# An antibody Fv at the surface of an antitermination protein

The starting design was an antibody Fv seated against a helical stretch of its target, an antitermination protein, and the loops nearby.

Target: MNEYREWGKWVRDNPDCLKTKSIWLMVERSKLPVSRCVYVMTDDRGLQIDKGVSELARYCPVSANVFMMFYVWGWSHEKIAVRYLSTIGYRGKSRASRHDVRSALIKAESFLAGLLHKLYSFT

Starting design: VH: EVQLVQSGAEVKKPGESLKISCKGSGYTPNPSFDGWVRQMPGKGLEWMGIIDIYSSLKRYSPSFQGQVTISADKSITTAYLQWSSLKASDTAMYYCARIEWGRDSTDMHWGQGTLVTVSS VL: DIVMTQTPLSSPVTLGQPASISCRSSQSLLESSGDNALYWLQQRPGQPPRLLIYEASKRASGVPDRFSGSGAGTDFTLKISRVEAEDVGVYYCMQSIQPPYTFGGGTKVEIK

Co-folded model of the target and the binder:
Amino acid sequence: MNEYREWGKWVRDNPDCLKTKSIWLMVERSKLPVSRCVYVMTDDRGLQIDKGVSELARYCPVSANVFMMFYVWGWSHEKIAVRYLSTIGYRGKSRASRHDVRSALIKAESFLAGLLHKLYSFT
Amino acid sequence: EVQLVQSGAEVKKPGESLKISCKGSGYTPNPSFDGWVRQMPGKGLEWMGIIDIYSSLKRYSPSFQGQVTISADKSITTAYLQWSSLKASDTAMYYCARIEWGRDSTDMHWGQGTLVTVSS
Amino acid sequence: DIVMTQTPLSSPVTLGQPASISCRSSQSLLESSGDNALYWLQQRPGQPPRLLIYEASKRASGVPDRFSGSGAGTDFTLKISRVEAEDVGVYYCMQSIQPPYTFGGGTKVEIK
């Protein structure tokens, strides 16, 4: 199960459900579809992930951007590497690769997993 | 709608320092890069360097590396270009530009330009 | 650095007639996604540049349909189907496939 893929669908179809500015770095409302899509995500969980991405953006804006480009925009690893990571000189590289994108995604996903478990789970 | 507003024209002497600014107005949630572009009198455009205001990562074009400093203050959405010691050859129009990525489109916003004149 | 070569340097055109501007890059601008990382900019006299075409062929918002871009890889063309007085200015191609981004030398379009 990839809840972040379902979250991306939820964000694209539910701009009016967003209650924070946590996605303001990643998505302009005018570029989201206004029609609903099929997804398996509650509004409560969607907003929890939205808050987590906002926190990620404070610590690692690059990983947050890569996460949003991949899951919300549906950009490929290579498109993210060429257009974003290579342009900003990510990790000092003159040219970023798909591996760099995967590493940034793993960092984002690990941060979110840890944060959301701490905030919304019981032992 | 993004507007980029640059600081006013400057008249300077060789050896003086200068810092010019480019302030973004209007909020943009999309990923973007700010850059500085030089246009010498009667000449074309050349990128000097770019900066991601939010990560502060920057990249200079090789001919401008060590010649200028690009910086940013993300709290006021402002990019800067600065010289420690101006030369007469620095006389030019300087534009800031923002490339903004959308899902299915690309936008580009340009400042009005800052004319820098360096003469004895 | 990727070298961008524009021709012609100057394109005097009669009002209502077409204009065609060529841009050649020293390296391929084709992304694996199939998009070409090429932009066309217009700079009217006394004004900052503005974006006309992105991804070689896509018109930016508010750009008239008399402007069209074509080409792929290393060879690109900007066409103005019927030149109007407001189209006077200098046109630049720009690549974004790899930093540093680079411009062509410019093509001046003027009314003869």
């Amino acid at each position: 199960m990839n809840e972040y893929r379902e979250w991306g669908k939820w964000v694209r179809d539910n701009p009016d459900c967003l209650k924070t500015k946590s996605i303001w770095l990643m998505v302009e409302r005018s570029k989201l579809p206004v029609s609903r899509c099929v997804y398996v995500m509650t509004d409560d969980r969607g907003l929890q992930i939205d808050k987590g991405v906002s926190e990620l953006a404070r610590y690692c804006p690059v990983s947050a951007n890569v996460f949003m480009m991949f899951y919300v925009w549906g950009w490929s690893h290579e498109k993210i590497a060429v257009r974003y990571l290579s342009t900003i000189g990510y990790r000092g590289k003159s040219r970023a690769s798909r591996h760099d994108v995967r590493s940034a995604l793993i960092k984002a996903e690990s941060f979110l997993a840890g944060l959301l478990h701490k905030l919304y789970s019981f032992t | 709608e993004v507007q980029l507003v640059q600081s006013g024209a400057e008249v300077k002497k060789p050896g003086e320092s200068l810092k010019i600014s480019c302030k973004g107005s209007g909020y943009t949630p999309n990923p973007s890069f700010d850059g500085w572009v030089r246009q010498m009198p009667g000449k074309g455009l050349e990128w000097m360097g770019i900066i991601d205001i939010y990560s502060s990562l920057k990249r200079y074009s090789p001919s401008f590396q060590g010649q200028v400093t690009i910086s940013a203050d993300k709290s006021i959405t402002t990019a800067y270009l600065q010289w420690s010691s101006l030369k007469a050859s620095d006389t030019a129009m300087y534009y800031c530009a923002r490339i903004e990525w959308g899902r299915d489109s690309t936008d580009m916003h340009w400042g009005q330009g800052t004319l820098v004149t360096v003469s004895s | 650095d990727i070298v961008m070569t524009q021709t012609p340097l100057s394109s005097p055109v009669t009002l209502g007639q077409p204009a065609s501007i060529s841009c050649r890059s020293s390296q391929s601008l084709l992304e694996s996604s199939g998009d070409n990382a090429l932009y066309w900019l217009q700079q009217r006299p006394g004004q900052p540049p503005r974006l006309l075409i992105y991804e070689a062929s896509k018109r930016a918002s508010g750009v008239p349909d008399r402007f069209s871009g074509s080409g792929a890889g290393t060879d690109f063309t900007l066409k103005i189907s019927r030149v109007e007085a407001e189209d006077v200015g200098v046109y630049y191609c720009m690549q974004s496939i790899q930093p540093p981004y680079t411009f062509g030398g410019g093509t001046k379009v003027e009314i003869k």

All structures and changes in binding were computed, and none was checked by experiment. Numbering is sequential along each chain; antibody residues are marked heavy or light, and all others are the target's.

Heavy F33, I50 and L57 together covered target Y84, T87 and I88, while heavy W101 lay against W73, W75 and R83. Heavy R59 and R103 hydrogen-bonded to the target's backbone, and light E31, D35 and E55 formed salt bridges with R83. This design was the first baseline, giving way only to a variant predicted to bind better.

## Heavy CDR2 and CDR3

In trial 1, heavy R59→Y + heavy G102→Q was predicted to bind worse. The arginine had bonded to the backbone of target S86 and K93, and the glycine had grazed W73 and W75. The variant could not be placed reliably, so its contacts offered no explanation.

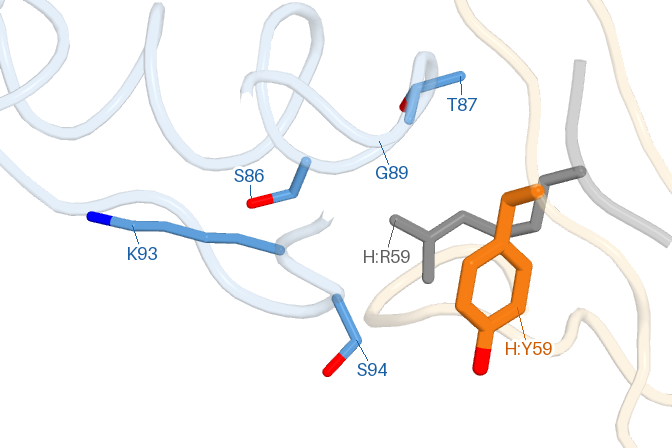
Heavy R59→Y near target S86, K93 and S94, with the old side chain gray, the new one orange and the target blue. Each close-up shows one of several predicted models, with close polar atoms joined by dashes; a bond that most other predictions lack is treated as absent in the text.

With heavy W101→A + heavy R103→W in trial 2, computed binding went down. Both original residues had contacted target W73 and W75. Losing the broad indole of heavy W101 may have mattered, but the pose was uncertain and neither replacement was isolated.

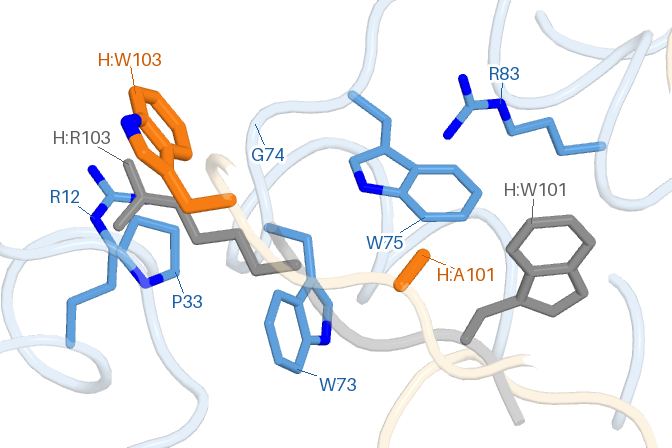
Heavy W101→A + heavy R103→W beside target W73, W75 and R83.

## Along the target from E78 to I88

Trial 3, light S32→N, left predicted binding about the same. A hydrogen bond to target E78 became a packing contact, apparently an even trade.

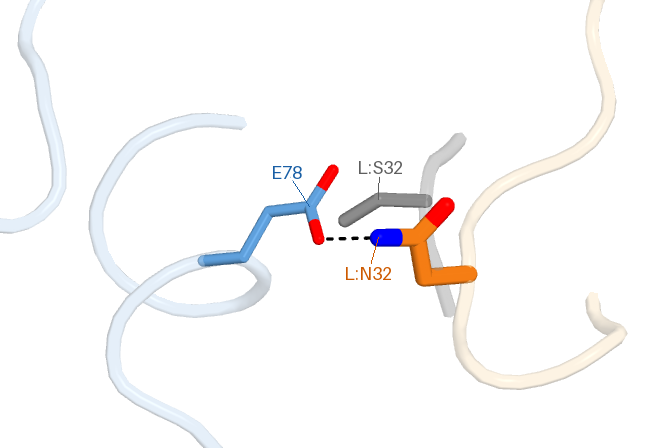
Light S32→N beside target E78.

Heavy F33→L, in trial 4, was expected to enhance affinity and entered the baseline. Leucine met the same Y84, T87 and I88 as phenylalanine had. Heavy D52 gained a hydrogen bond to Y84, while heavy R103 lost its bond to the W73 backbone. The smaller hydrophobic side chain perhaps let its neighbours settle around Y84.

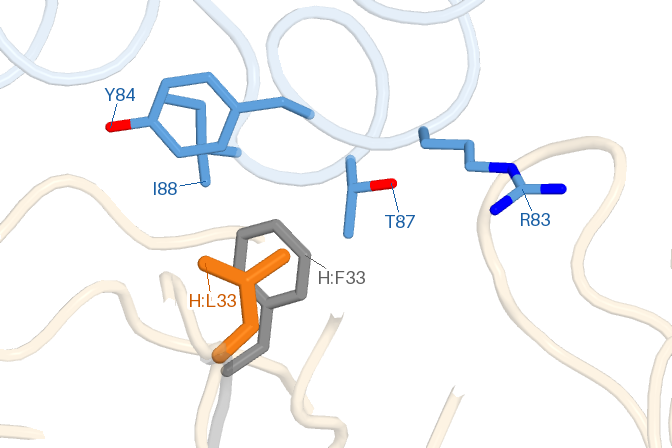
Heavy F33→L against target Y84, T87 and I88.

Trial 5, heavy Y54→N, made no appreciable difference to computed binding. Asparagine rested on target P61, which tyrosine had only brushed, but heavy L33 lost contact with Y84.

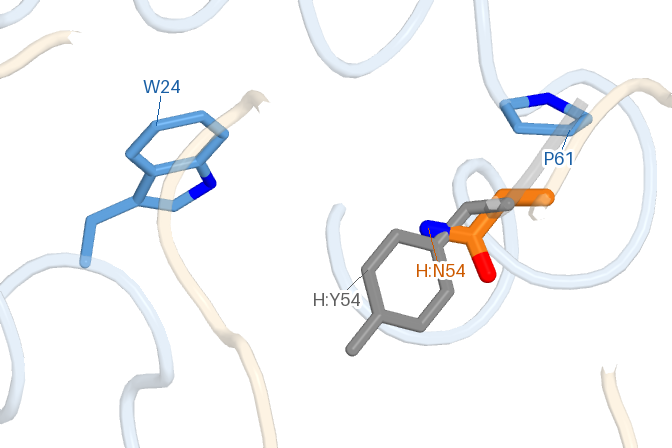
Heavy Y54→N near target W24 and P61.

## Light CDR1 and its surroundings

For light S33→D in trial 6, predicted affinity held steady. Serine had lacked a consistent partner, whereas aspartate formed a salt bridge with target K79. Heavy R59 meanwhile lost its bond to the K93 backbone, possibly cancelling any gain. The serine stayed.

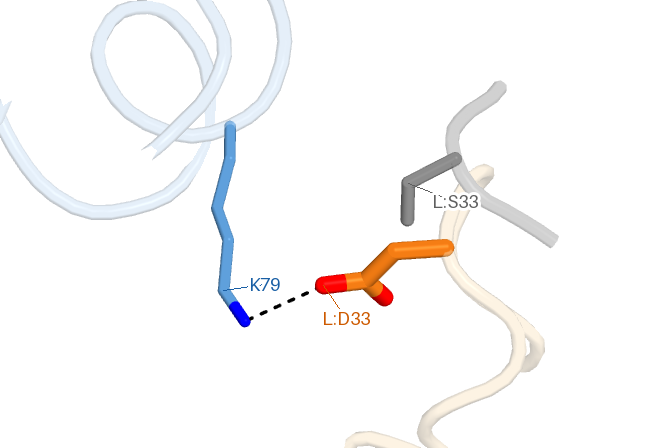
Light S33→D beside target K79.

Trial 7, light A37→L, was predicted to boost binding and was carried forward. Alanine had made no lasting contact, while leucine just reached target V82 and R83. Heavy P31 picked up W24, and heavy L33 let go of Y84. Leucine may have filled space beside the helix, though so faint a contact explained little.

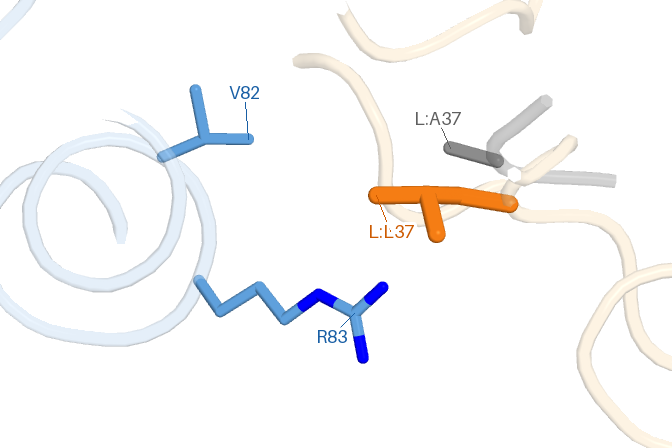
Light A37→L near target V82 and R83.

In trial 8, heavy P29→W + light E31→Y was expected to reduce affinity. Tryptophan found target I23, where proline had no stable contact in this baseline. Tyrosine leaned on K79 and hydrogen-bonded to R83, but gave up the glutamate's salt bridge. The lost charge was a plausible cause, though the pairing left that open.

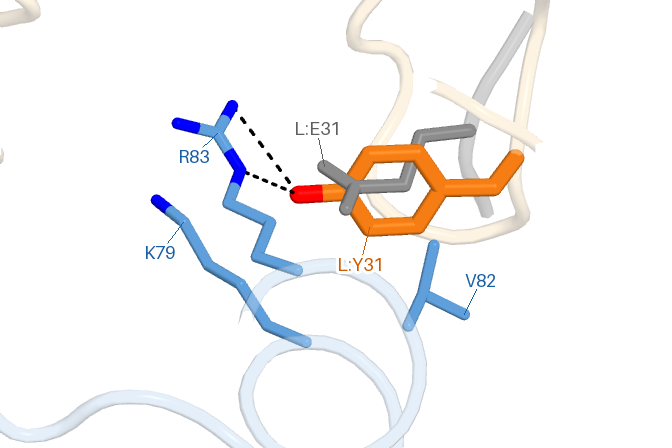
Light E31→Y among target K79, V82 and R83.

Light E31→R alone, in trial 9, sent computed binding sharply down. The bridge to target R83 vanished, the new arginine lay against E78, and the pose shifted, with heavy W101 losing W73 and Y84. A positive charge probably sat poorly near K79 and R83.

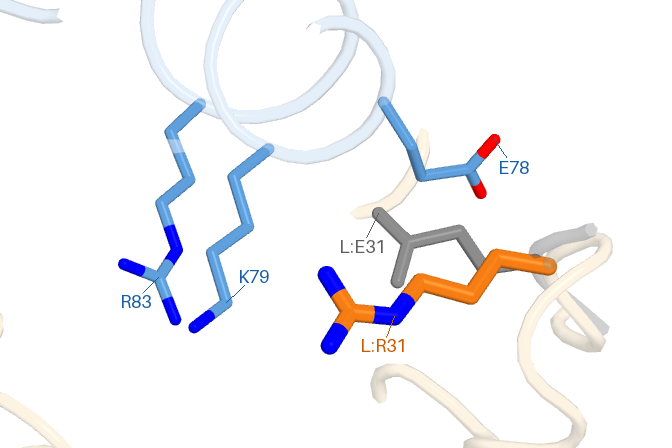
Light E31→R near target E78, K79 and R83, with the old binder laid onto the new pose.

## The light chain around R83 and T87

Trial 10, light L37→H + light Y101→L, was predicted to diminish binding. Histidine made fuller contact with target R83 than leucine had, while light L101 lost the tyrosine's hydrogen bond and scarcely reached T87. New heavy-chain contacts, including a salt bridge to K31, evidently did not compensate.

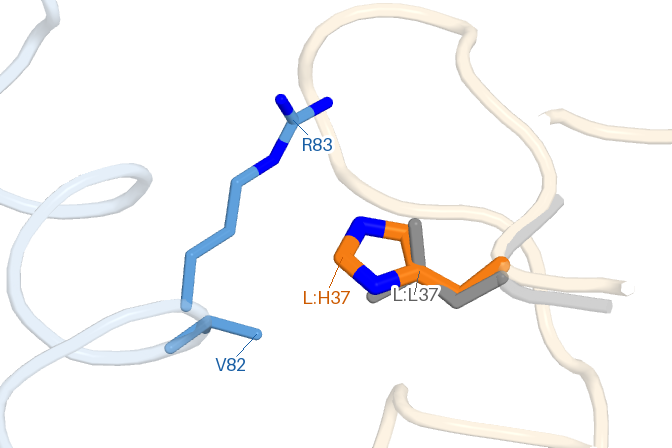
Light L37→H beside target V82 and R83.

With light E31→D in trial 11, the design was predicted to bind worse. Aspartate kept the salt bridge to target R83 but no longer packed against it. Charge alone therefore seemed insufficient, with glutamate's extra methylene probably supplying useful reach.

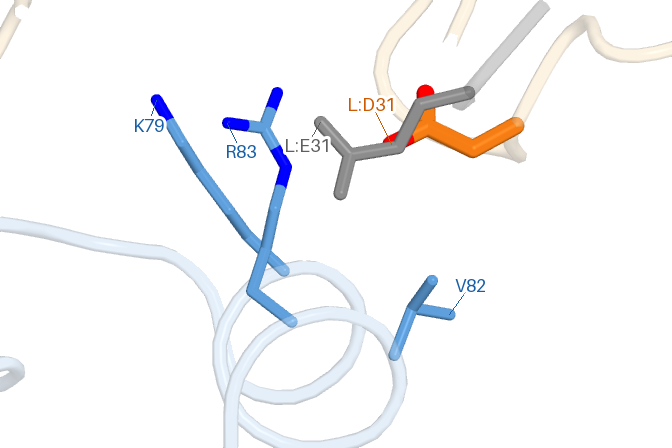
Light E31→D near target K79, V82 and R83.

Light Y101→S, in trial 12, left expected affinity essentially unchanged and was not kept. Both the hydrogen bond and the packing with target T87 disappeared, so they apparently contributed little. That cast suspicion on the histidine in trial 10, without proving it responsible.

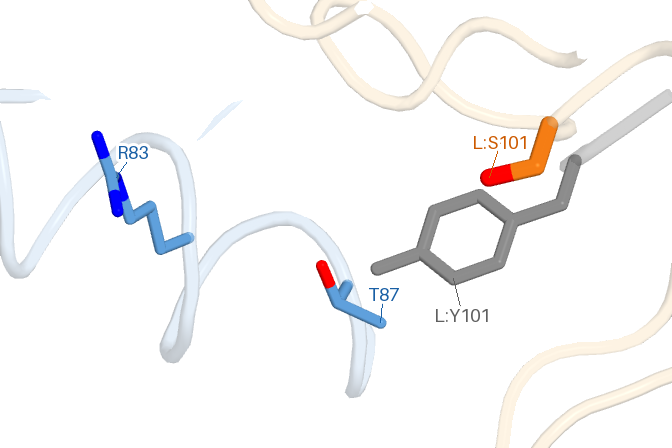
Light Y101→S near target R83 and T87.

## The heavy-chain loops

In trial 13, heavy K58→R had no clear effect on predicted binding. Lysine and arginine carried the same charge, and each merely skimmed target I88.

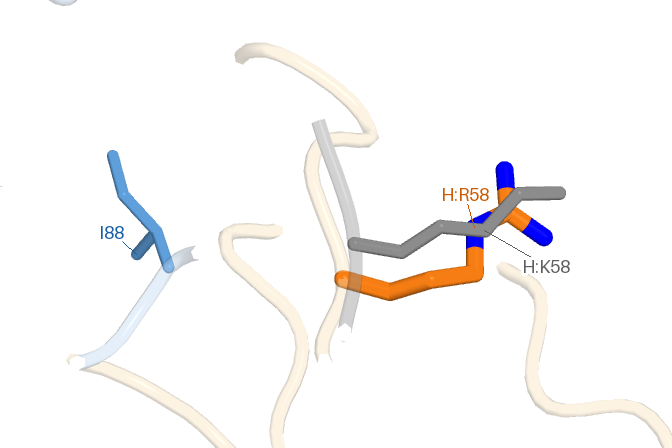
Heavy K58→R beside target I88.

Trial 14, heavy N30→M + heavy D52→M, was expected to reduce affinity greatly. Heavy residue 30 moved from target I23 to W24, and heavy residue 52 exchanged its hydrogen bond to Y84 for packing against Y84 and I88. The antibody shifted, parting heavy L57 from I88 and heavy W101 from Y84. Methionine may have been a poor substitute for a directional polar bond, but neither replacement was tried alone.

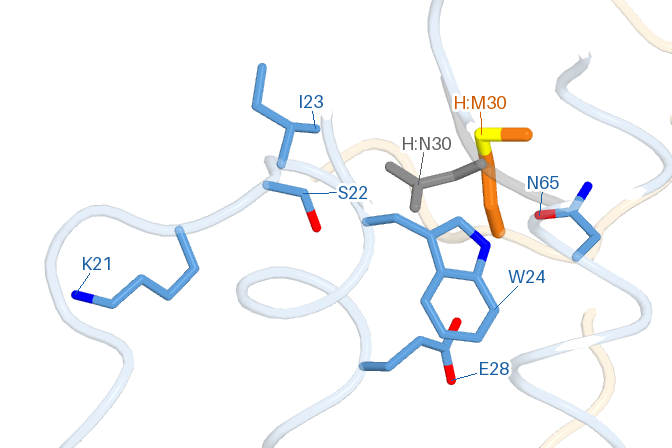
Heavy N30→M near target I23, W24 and N65.

Heavy R59→P, in trial 15, was predicted to bind far worse. Arginine had hydrogen-bonded to the backbone of target S86, K93 and S94, where helix gives way to loop. Proline, which has no donor, simply rested on I88. Losing those bonds was the likely cost, consistent with trial 1, though proline may also have strained the antibody backbone.

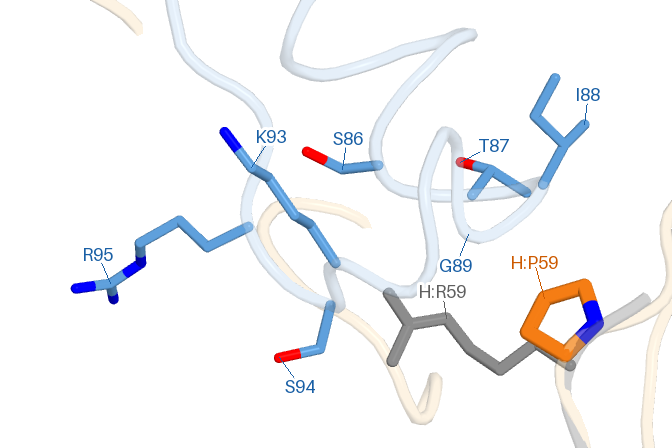
Heavy R59→P among target S86, I88, K93 and S94.

With heavy R103→A + light Y101→W in trial 16, computed binding went up, and both were kept. The arginine had sat near the like charge of target R12. Alanine retained the contacts with L32, W73 and W75, adding P33 and a backbone-to-backbone hydrogen bond with K31. Heavy E100 and D107 also formed salt bridges to K31. Tryptophan still covered T87, without the hydrogen bond. Relieved repulsion may have let heavy CDR3 settle closer, but the credit could not be divided.

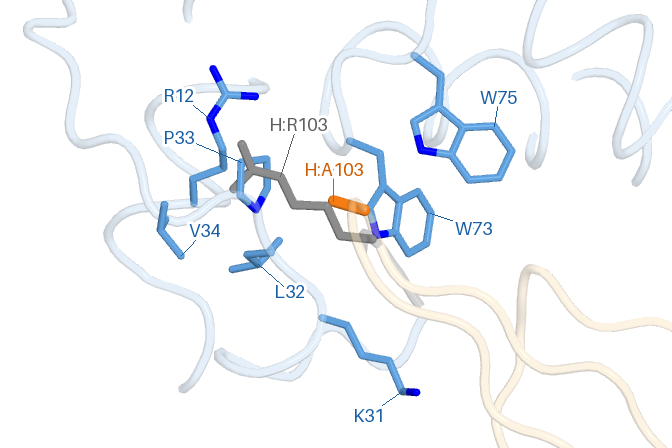
Heavy R103→A near target R12, K31, P33 and W73.

## What this target wants from a binder

The best design carried heavy F33→L + heavy R103→A + light A37→L + light Y101→W. It was predicted to bind far better than the start, with a confidently modelled interface.

Final design: VH: EVQLVQSGAEVKKPGESLKISCKGSGYTPNPSLDGWVRQMPGKGLEWMGIIDIYSSLKRYSPSFQGQVTISADKSITTAYLQWSSLKASDTAMYYCARIEWGADSTDMHWGQGTLVTVSS VL: DIVMTQTPLSSPVTLGQPASISCRSSQSLLESSGDNLLYWLQQRPGQPPRLLIYEASKRASGVPDRFSGSGAGTDFTLKISRVEAEDVGVYYCMQSIQPPWTFGGGTKVEIK

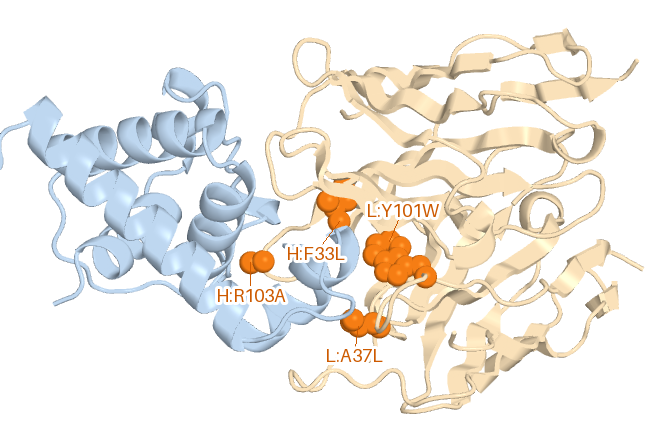
The final complex, with the target pale blue, the binder pale orange and side chains that differ from the start as orange spheres.

The predictions favored acidic residues around target R83, particularly glutamate at light 31, and arginine at heavy 59 to hold the backbone of S86, K93 and S94. They preferred leucine at heavy 33, against Y84, T87 and I88, and at light 37, beside R83.

On the weaker evidence of paired replacements, they also favored aspartate at heavy 52 for Y84, tryptophan at heavy 101 against W75 and R83, and a small, uncharged residue at heavy 103. Light 32, 33 and 101 and heavy 54 and 58 tolerated the single replacements tried. The changes to avoid, as computed, were shortening or reversing the charge of light E31, removing the donors of heavy R59, and probably trading the polar bond to Y84 for hydrophobic bulk.